Engineer: The target is [ribosomal protein bS18]-alanine N-acetyltransferase from Actinomycetes.

Target sequence: MAQTIRVERMRSTDIDELLPIEQELFGAERWTAGMFRSELEQDHYYLVARDAAGVVLGYAGLAVMAPEEAWVNNLAVRRAAQRQGIGERLLTALLDEATRRGATRVLLEVAVDNAAAQQLYERHGFAAIAVRRGYYQPSNTDALVMARE

Starting minibinder: EFFFGYFLRHFSEEEIMRIFNRFVRDLTGRDLERLERIVEEYGFDLDDAEDAARAYFEFMRRMRKAR

Here is the predicted structure of the unmutated complex.
């Protein structure tokens, strides 16, 4: 257990620690502190993953927007910690919570050029249902809409 | 088509508007443009709590999500 990744509910005091990771991964398309704060104020389900030393390695969030429907709003793992199963741990925890909240359908958008994330989602039962052209700005990157039933 | 989540049913209209207005206050430049495009696309009335919540939800869907 001392060597395992711990996944915990995100607190407002965690937000400042996430901002460098957002900049590293997403640059101009990153979430701001205000966006994280707004999600927590709305009581959406946000998680942080930490190592044994308490360092944040990743985070993710889920919003249940309608009866039966939930959205993965963010899922991020710092570059140095990627490919260690952390993204899968976070995703699994979000899907479990979606079930607990009564959602029978989970959706997300992901950049069409993010093959690693798409493969993760496919392994967990997500399938592409639409493409949104120019969805992400300023990169002008298309988004793939994926759904899991 | 509209989206209602667990959150939207547990907060008063006043609380929804307070959260939304704080969120908008912090937006600048490209993020403001993004919100404006969403409002135009859907015809949202941002003085209405339900529309404000829907605008916020659509805005957050359009942020980059995974890495």
């Amino acid at each position: 257990m001392a060597q395992t990744i711990r996944v915990e509910r995100m607190r407002s005091t965690d937000i400042d620690e996430l901002l460098p990771i957002e900049q590293e991964l997403f640059g101009a398309e990153r979430w701001t502190a205000g966006m994280f704060r707004s999600e927590l104020e709305q009581d959406h389900y946000y998680l942080v993953a930490r190592d044994a030393a308490g360092v944040v390695l990743g985070y993710a969030g889920l919003a249940v927007m309608a009866p039966e429907e939930a959205w993965v709003n963010n899922l991020a793992v710092r570059r140095a910690a990627q490919r260690q199963g952390i993204g899968e741990r976070l995703l699994t925890a979000l899907l479990d919570e979606a079930t607990r909240r009564g959602a029978t359908r989970v959706l997300l958008e992901v950049a069409v050029d993010n093959a690693a994330a798409q493969q993760l989602y496919e392994r967990h039962g997500f399938a592409a249902i639409a493409v949104r052209r120019g969805y992400y700005q300023p990169s002008n990157t298309d988004a793939l809409v994926m759904a899991r039933e | 088509e509209f989206f209602f989540g667990y959150f939207l049913r547990h907060f008063s209209e006043e609380e929804i508007m307070r959260i939304f207005n704080r969120f908008v206050r912090d937006l600048t430049g490209r993020d403001l443009e993004r919100l404006e495009r969403i409002v135009e696309e859907y015809g949202f009335d941002l003085d209405d709590a339900e529309d404000a919540a829907r605008a916020y939800f659509e805005f957050m869907r359009r942020m980059r999500k995974a890495r």

Analyst: Every structure and change in binding described here is predicted, not measured.

Engineer: What does Y6L/R64V do to the starting binder?

Analyst: Predicted affinity falls. Y6 in helix 1 only grazes target V64, but R64, in the binder's tail, lies against target F26 and Y136 and forms a salt bridge with E29. Valine lacks that reach and charge, a plausible cost, though the edited binder cannot be placed reliably.

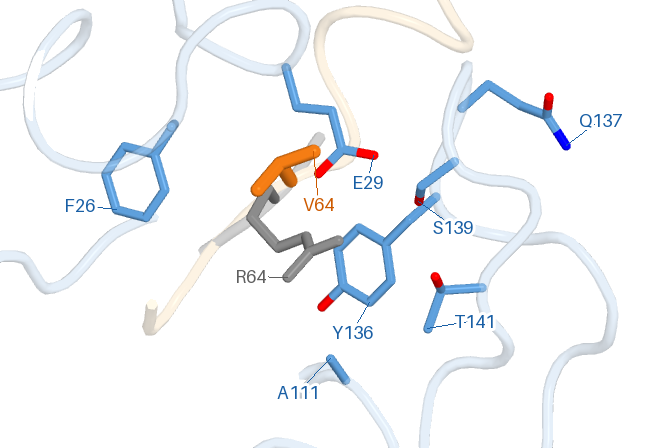
R64V near target F26, E29 and Y136, with the old side chain gray, the new one orange and target residues blue. Each close-up shows one of several predicted models, with close polar atoms joined by dashes; the description keeps to bonds found in a majority of the models.

Engineer: And F4W/R61I?

Analyst: It ranks lower than the start. F4, near the N-terminus, hardly meets target M65, whereas R61 in helix 4 rests on target W71 and pairs with E109. Isoleucine cannot form that salt bridge, but the new placement is uncertain and either edit could be responsible.

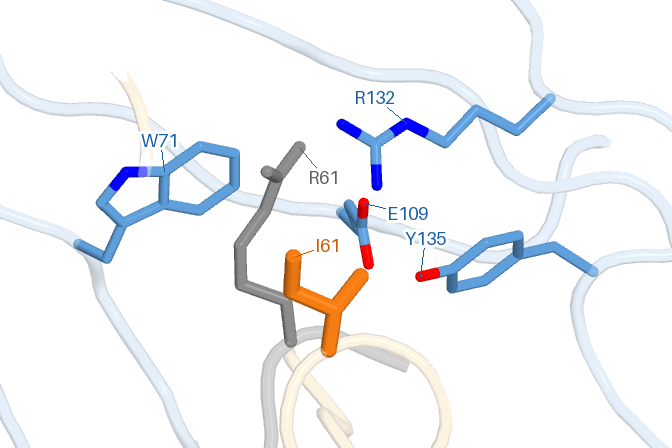
R61I beside target W71, E109, R132 and Y135.

Engineer: How about F7I/R34G/R62A?

Analyst: Predicted binding is essentially unchanged, so the start remains the incumbent. I7 keeps target Q42 but loses H44, and G34 gives up a hydrogen bond to target Q137. A62 still bonds to target Y135 through its own backbone, which needs no arginine.

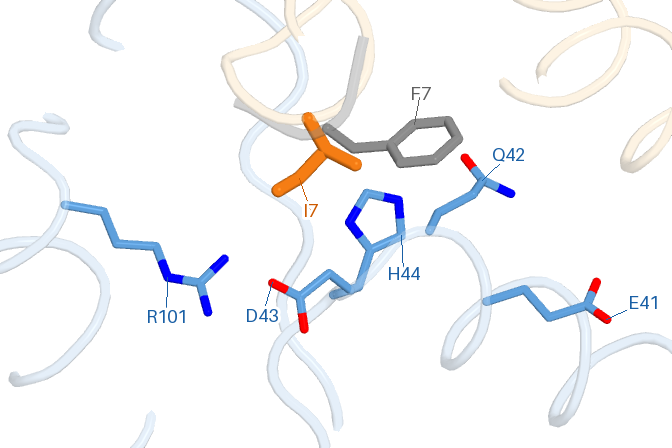
F7I near target Q42 and H44.

Engineer: What about R67L alone?

Analyst: The modelled interaction gets weaker. The binder's terminal arginine lies against target L25 and F26 and pairs backbones with L75. Leucine might seem suited to those hydrophobic neighbors, and no dependable structure explains the result.

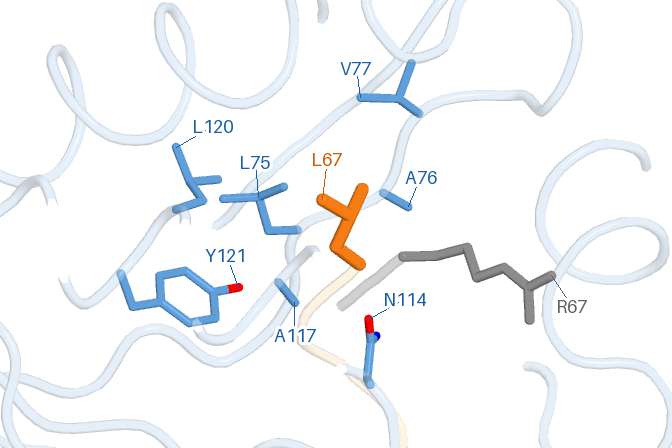
R67L with target L75, A76 and V77.

Engineer: How does R22K/R62M fare?

Analyst: It scores about level with the incumbent, which stays. Lysine preserves the salt bridge from helix 2 to target E41, and M62 retains the backbone hydrogen bond to target Y135.

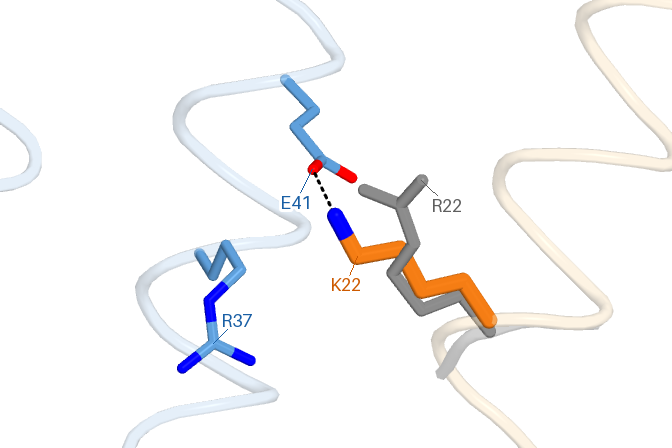
R22K beside target R37 and E41.

Engineer: And R22T?

Analyst: Predicted affinity rises sharply, making this the incumbent. In place of the salt bridge, threonine nestles against R37, S38 and E41 on a target helix and hydrogen-bonds to E41. Binder F23 gains target M35, while binder D26 trades its salt bridge with target R37 for hydrogen bonds to T32 and the A33 backbone. A short polar side chain probably lets the helices sit closer than arginine or lysine does.

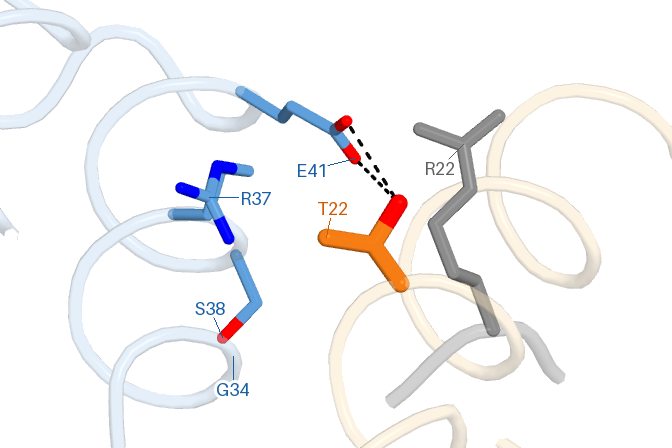
R22T facing target G34, R37, S38 and E41.

Engineer: With T22 carried forward, what does F59I/K65I do?

Analyst: It ranks far lower. Binder F59 covers target M35, and K65 in the tail now forms a salt bridge with target E22, touches F26 and Y136, and pairs backbones with N73 and L75. Uncharged, branched isoleucine may fit that site poorly, but the edits are not separated and the new geometry is unresolved.

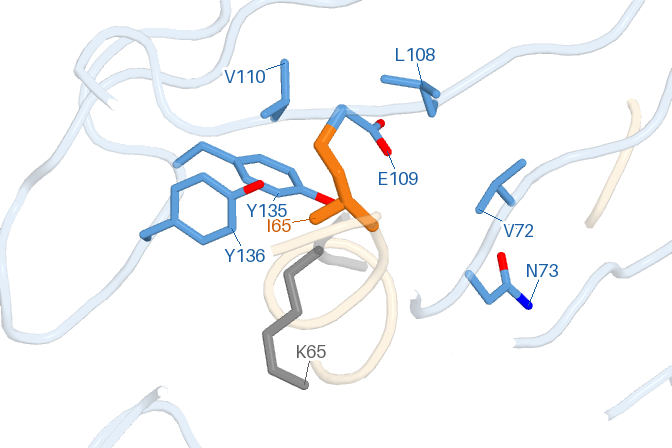
K65I near target N73, E109 and Y136.

Engineer: What happens with R67Q?

Analyst: Predicted binding is greatly reduced. Glutamine keeps target F26 and L75 but loses the hydrogen bond to the L25 backbone. Binder A66 also loses its bond to target Y121, and binder D26 returns from target T32 and A33 to R37, suggesting an effect beyond the tail.

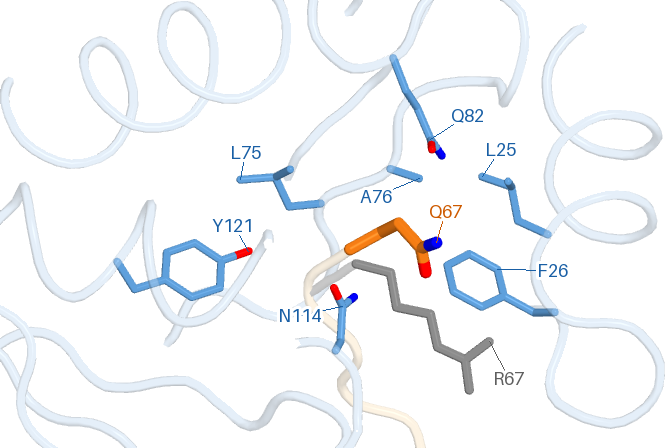
R67Q with target L25, F26 and L75.

Engineer: And M60F, in helix 4?

Analyst: It scores far below the incumbent. Phenylalanine meets target W31, M35 and E39 just as methionine does, but binder T22 loses its packing against target E41, and D26 its bonds to target T32 and A33. The rigid ring may wedge the neighboring surfaces apart where flexible methionine adapts.

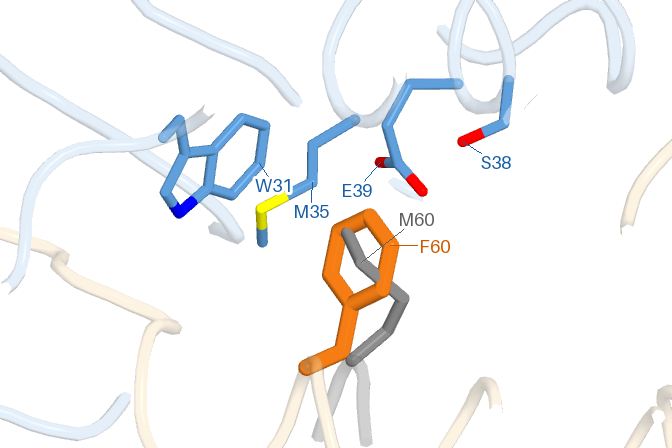
M60F among target W31, M35, S38 and E39.

Engineer: What of I19M/T22R/M63K?

Analyst: Predicted affinity falls steeply, and no trustworthy arrangement emerges. The design alters I19, which touches target Q42, undoes the favorable threonine, and puts a charge where M63 lies on hydrophobic target W31 and M35. The latter two edits look costly, though their shares are unknown.

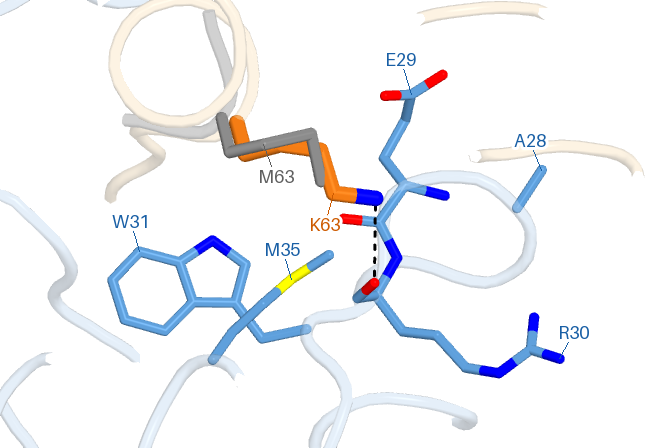
M63K near target W31 and M35.

Engineer: And T22R/R62E/R67Q?

Analyst: This ranks much lower. Binder R22 is left with just its salt bridge to target E41, and Q67 with just its backbone pairing to target L75, although E62 engages target Y135. Arginine at 22 and glutamine at 67 have each fared poorly in isolated comparisons, so E62 need not be at fault.

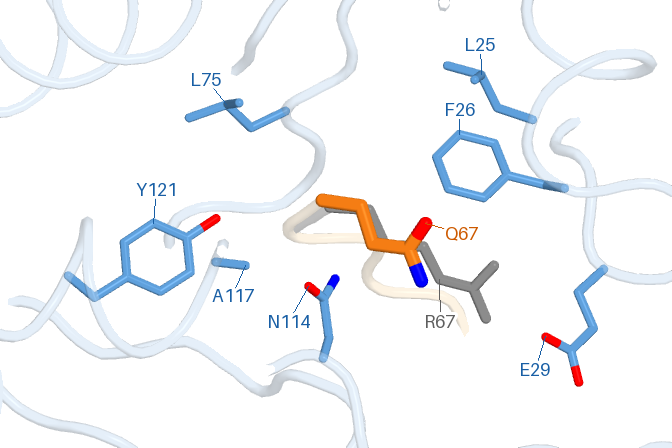
R67Q beside target L25, F26 and L75.

Engineer: How does R34V/F59Y/R64M compare?

Analyst: The modelled interaction gets much weaker. In the incumbent, R34 bonds to the target Q137 backbone, F59 covers target M35, and R64 lies along target W71 and N73 while pairing with E109. Losing that charge pair or adding a hydroxyl beside M35 could hurt, but the modelled complex is too uncertain to tell.

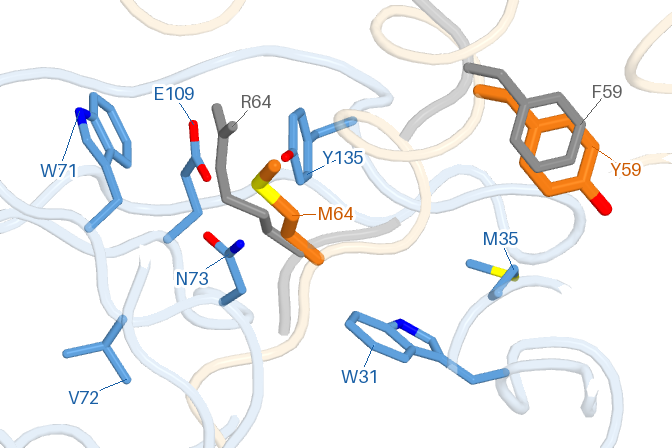
R64M and F59Y with target M35, W71, N73 and E109.

Engineer: What about I19Q/R30M/M63F?

Analyst: It scores well below the incumbent, a large drop. Before the edits, binder I19 touches target Q42, binder R30 touches target P138, and M63 sits against target W31 and M35. A ring may crowd that patch, as suspected at position 60, but there is no reliable structure or isolated edit to confirm it.

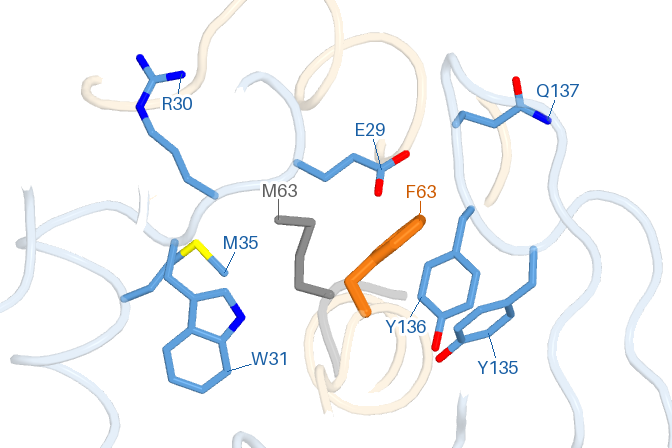
M63F near target W31, M35 and Y136.

Engineer: And R25E/K65R/R67Q?

Analyst: Predicted binding is greatly improved, and all three edits enter the incumbent. R25E removes a positive charge in helix 2 from beside target R37, plausibly easing repulsion, although the glutamate finds no lasting partner. R65 keeps target F26 and Y136 and the backbone bonds to N73 and L75. Q67 loses its bond to target L25 but adds contact with A76. Since R67Q alone is unfavorable, the gain probably comes from the other edits or the combination.

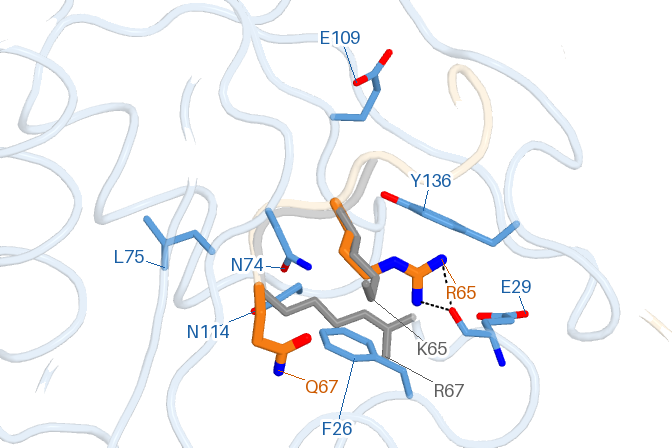
K65R and R67Q with target F26, L75 and Y136.

Engineer: What does R61A do on that background?

Analyst: Predicted affinity holds about steady, and the edit is not kept. Here binder position 61 bonds to target Y135 only through its backbone, which alanine also supplies.

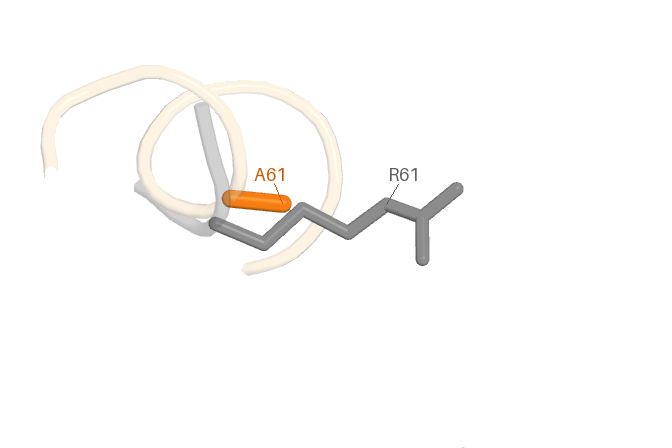
R61A, with no target residue near enough to draw.

Engineer: And F3M?

Analyst: It ranks about the same, leaving the incumbent in place. Either side chain in this binder loop rests against target M65 and W71, so the aromatic ring seems dispensable.

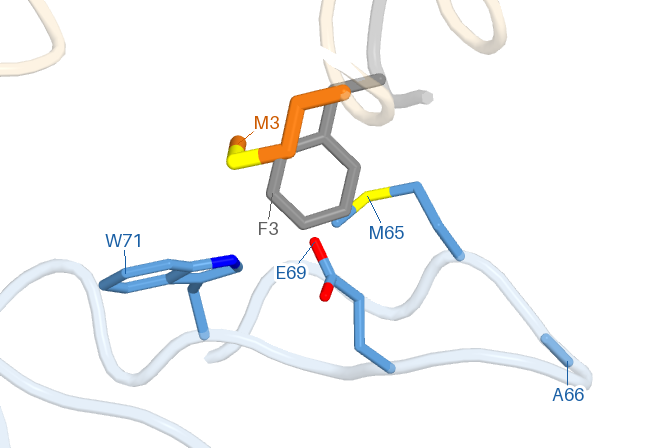
F3M beside target M65 and W71.

Engineer: How about R61A/R62E?

Analyst: Predicted binding is reduced. A61 keeps its backbone bond, but E62 loses arginine's hydrogen bond to the target G134 backbone and only brushes Y135. With R61A neutral alone, that implicates glutamate in this setting, perhaps because both adjacent arginines are gone.

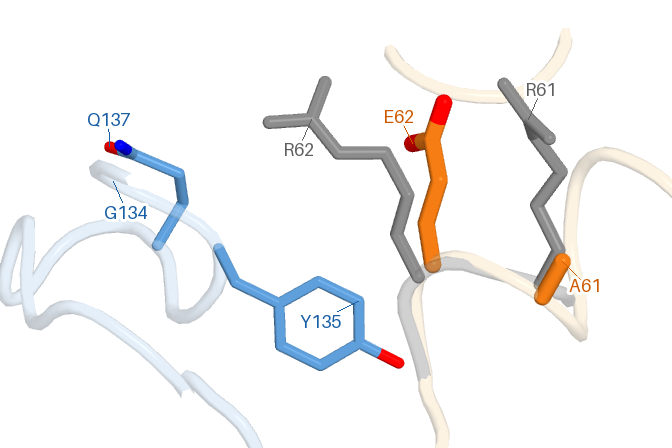
R61A and R62E near target G134, Y135 and Q137.

Engineer: And F7M/R62E?

Analyst: It scores above the incumbent and replaces it. M7 touches target Q42 as phenylalanine does, and E62 again loses the bond to target G134. At the binder's N-terminus, F4 gains target A66 and E69 while F3 leaves target M65. These contacts do not clearly explain the gain, and neither edit can take sole credit.

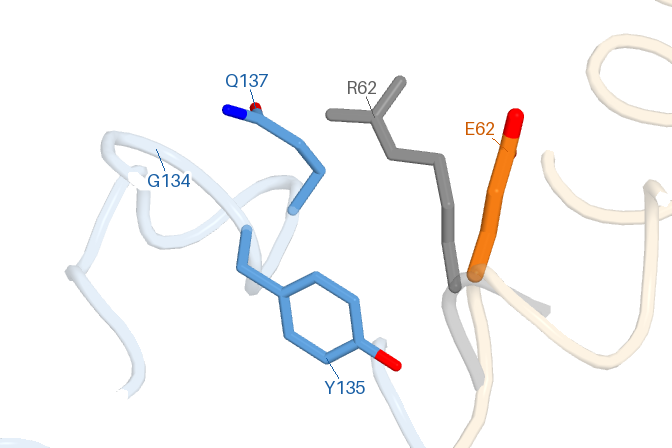
R62E beside target G134, Y135 and Q137.

Engineer: Which design is best overall?

Analyst: That one, carrying F7M/R22T/R25E/R62E/K65R/R67Q. It ranks far higher than the start, and its interface is predicted with confidence.

Final sequence: EFFFGYMLRHFSEEEIMRIFNTFVEDLTGRDLERLERIVEEYGFDLDDAEDAARAYFEFMREMRRAQ

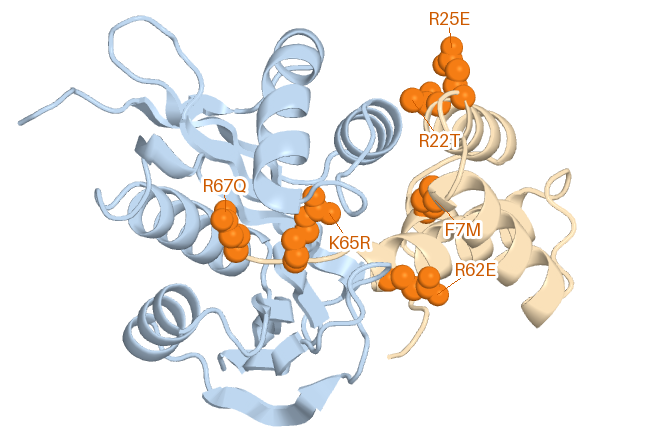
The whole final complex, with the target pale blue, the binder pale orange and side chains that differ from the start as orange spheres.

Engineer: What does this target want from a binder?

Analyst: Most clearly, the predictions favor small, polar threonine at binder position 22 against target R37, S38 and E41, accompanied by binder D26 bonding to target T32 and A33. Hydrophobic F23, F59, M60 and M63 cover the target's W31 and M35 patch, and binder Y56 hydrogen-bonds to target S38, E39 and Q42. The tail pairs backbones with target N73 and L75, while long positive side chains at 64 and 65 reach target E109 and E22, though neither position is edited alone.

The predictions disfavor long basic residues at binder 22, phenylalanine at 60 and possibly a positive charge at 25. Designs with hydrophobic replacements at 64, 65 or 67 all rank lower. Positions 3 and 7 tolerate other hydrophobic side chains, whereas E62 and Q67 are favored only in particular combinations.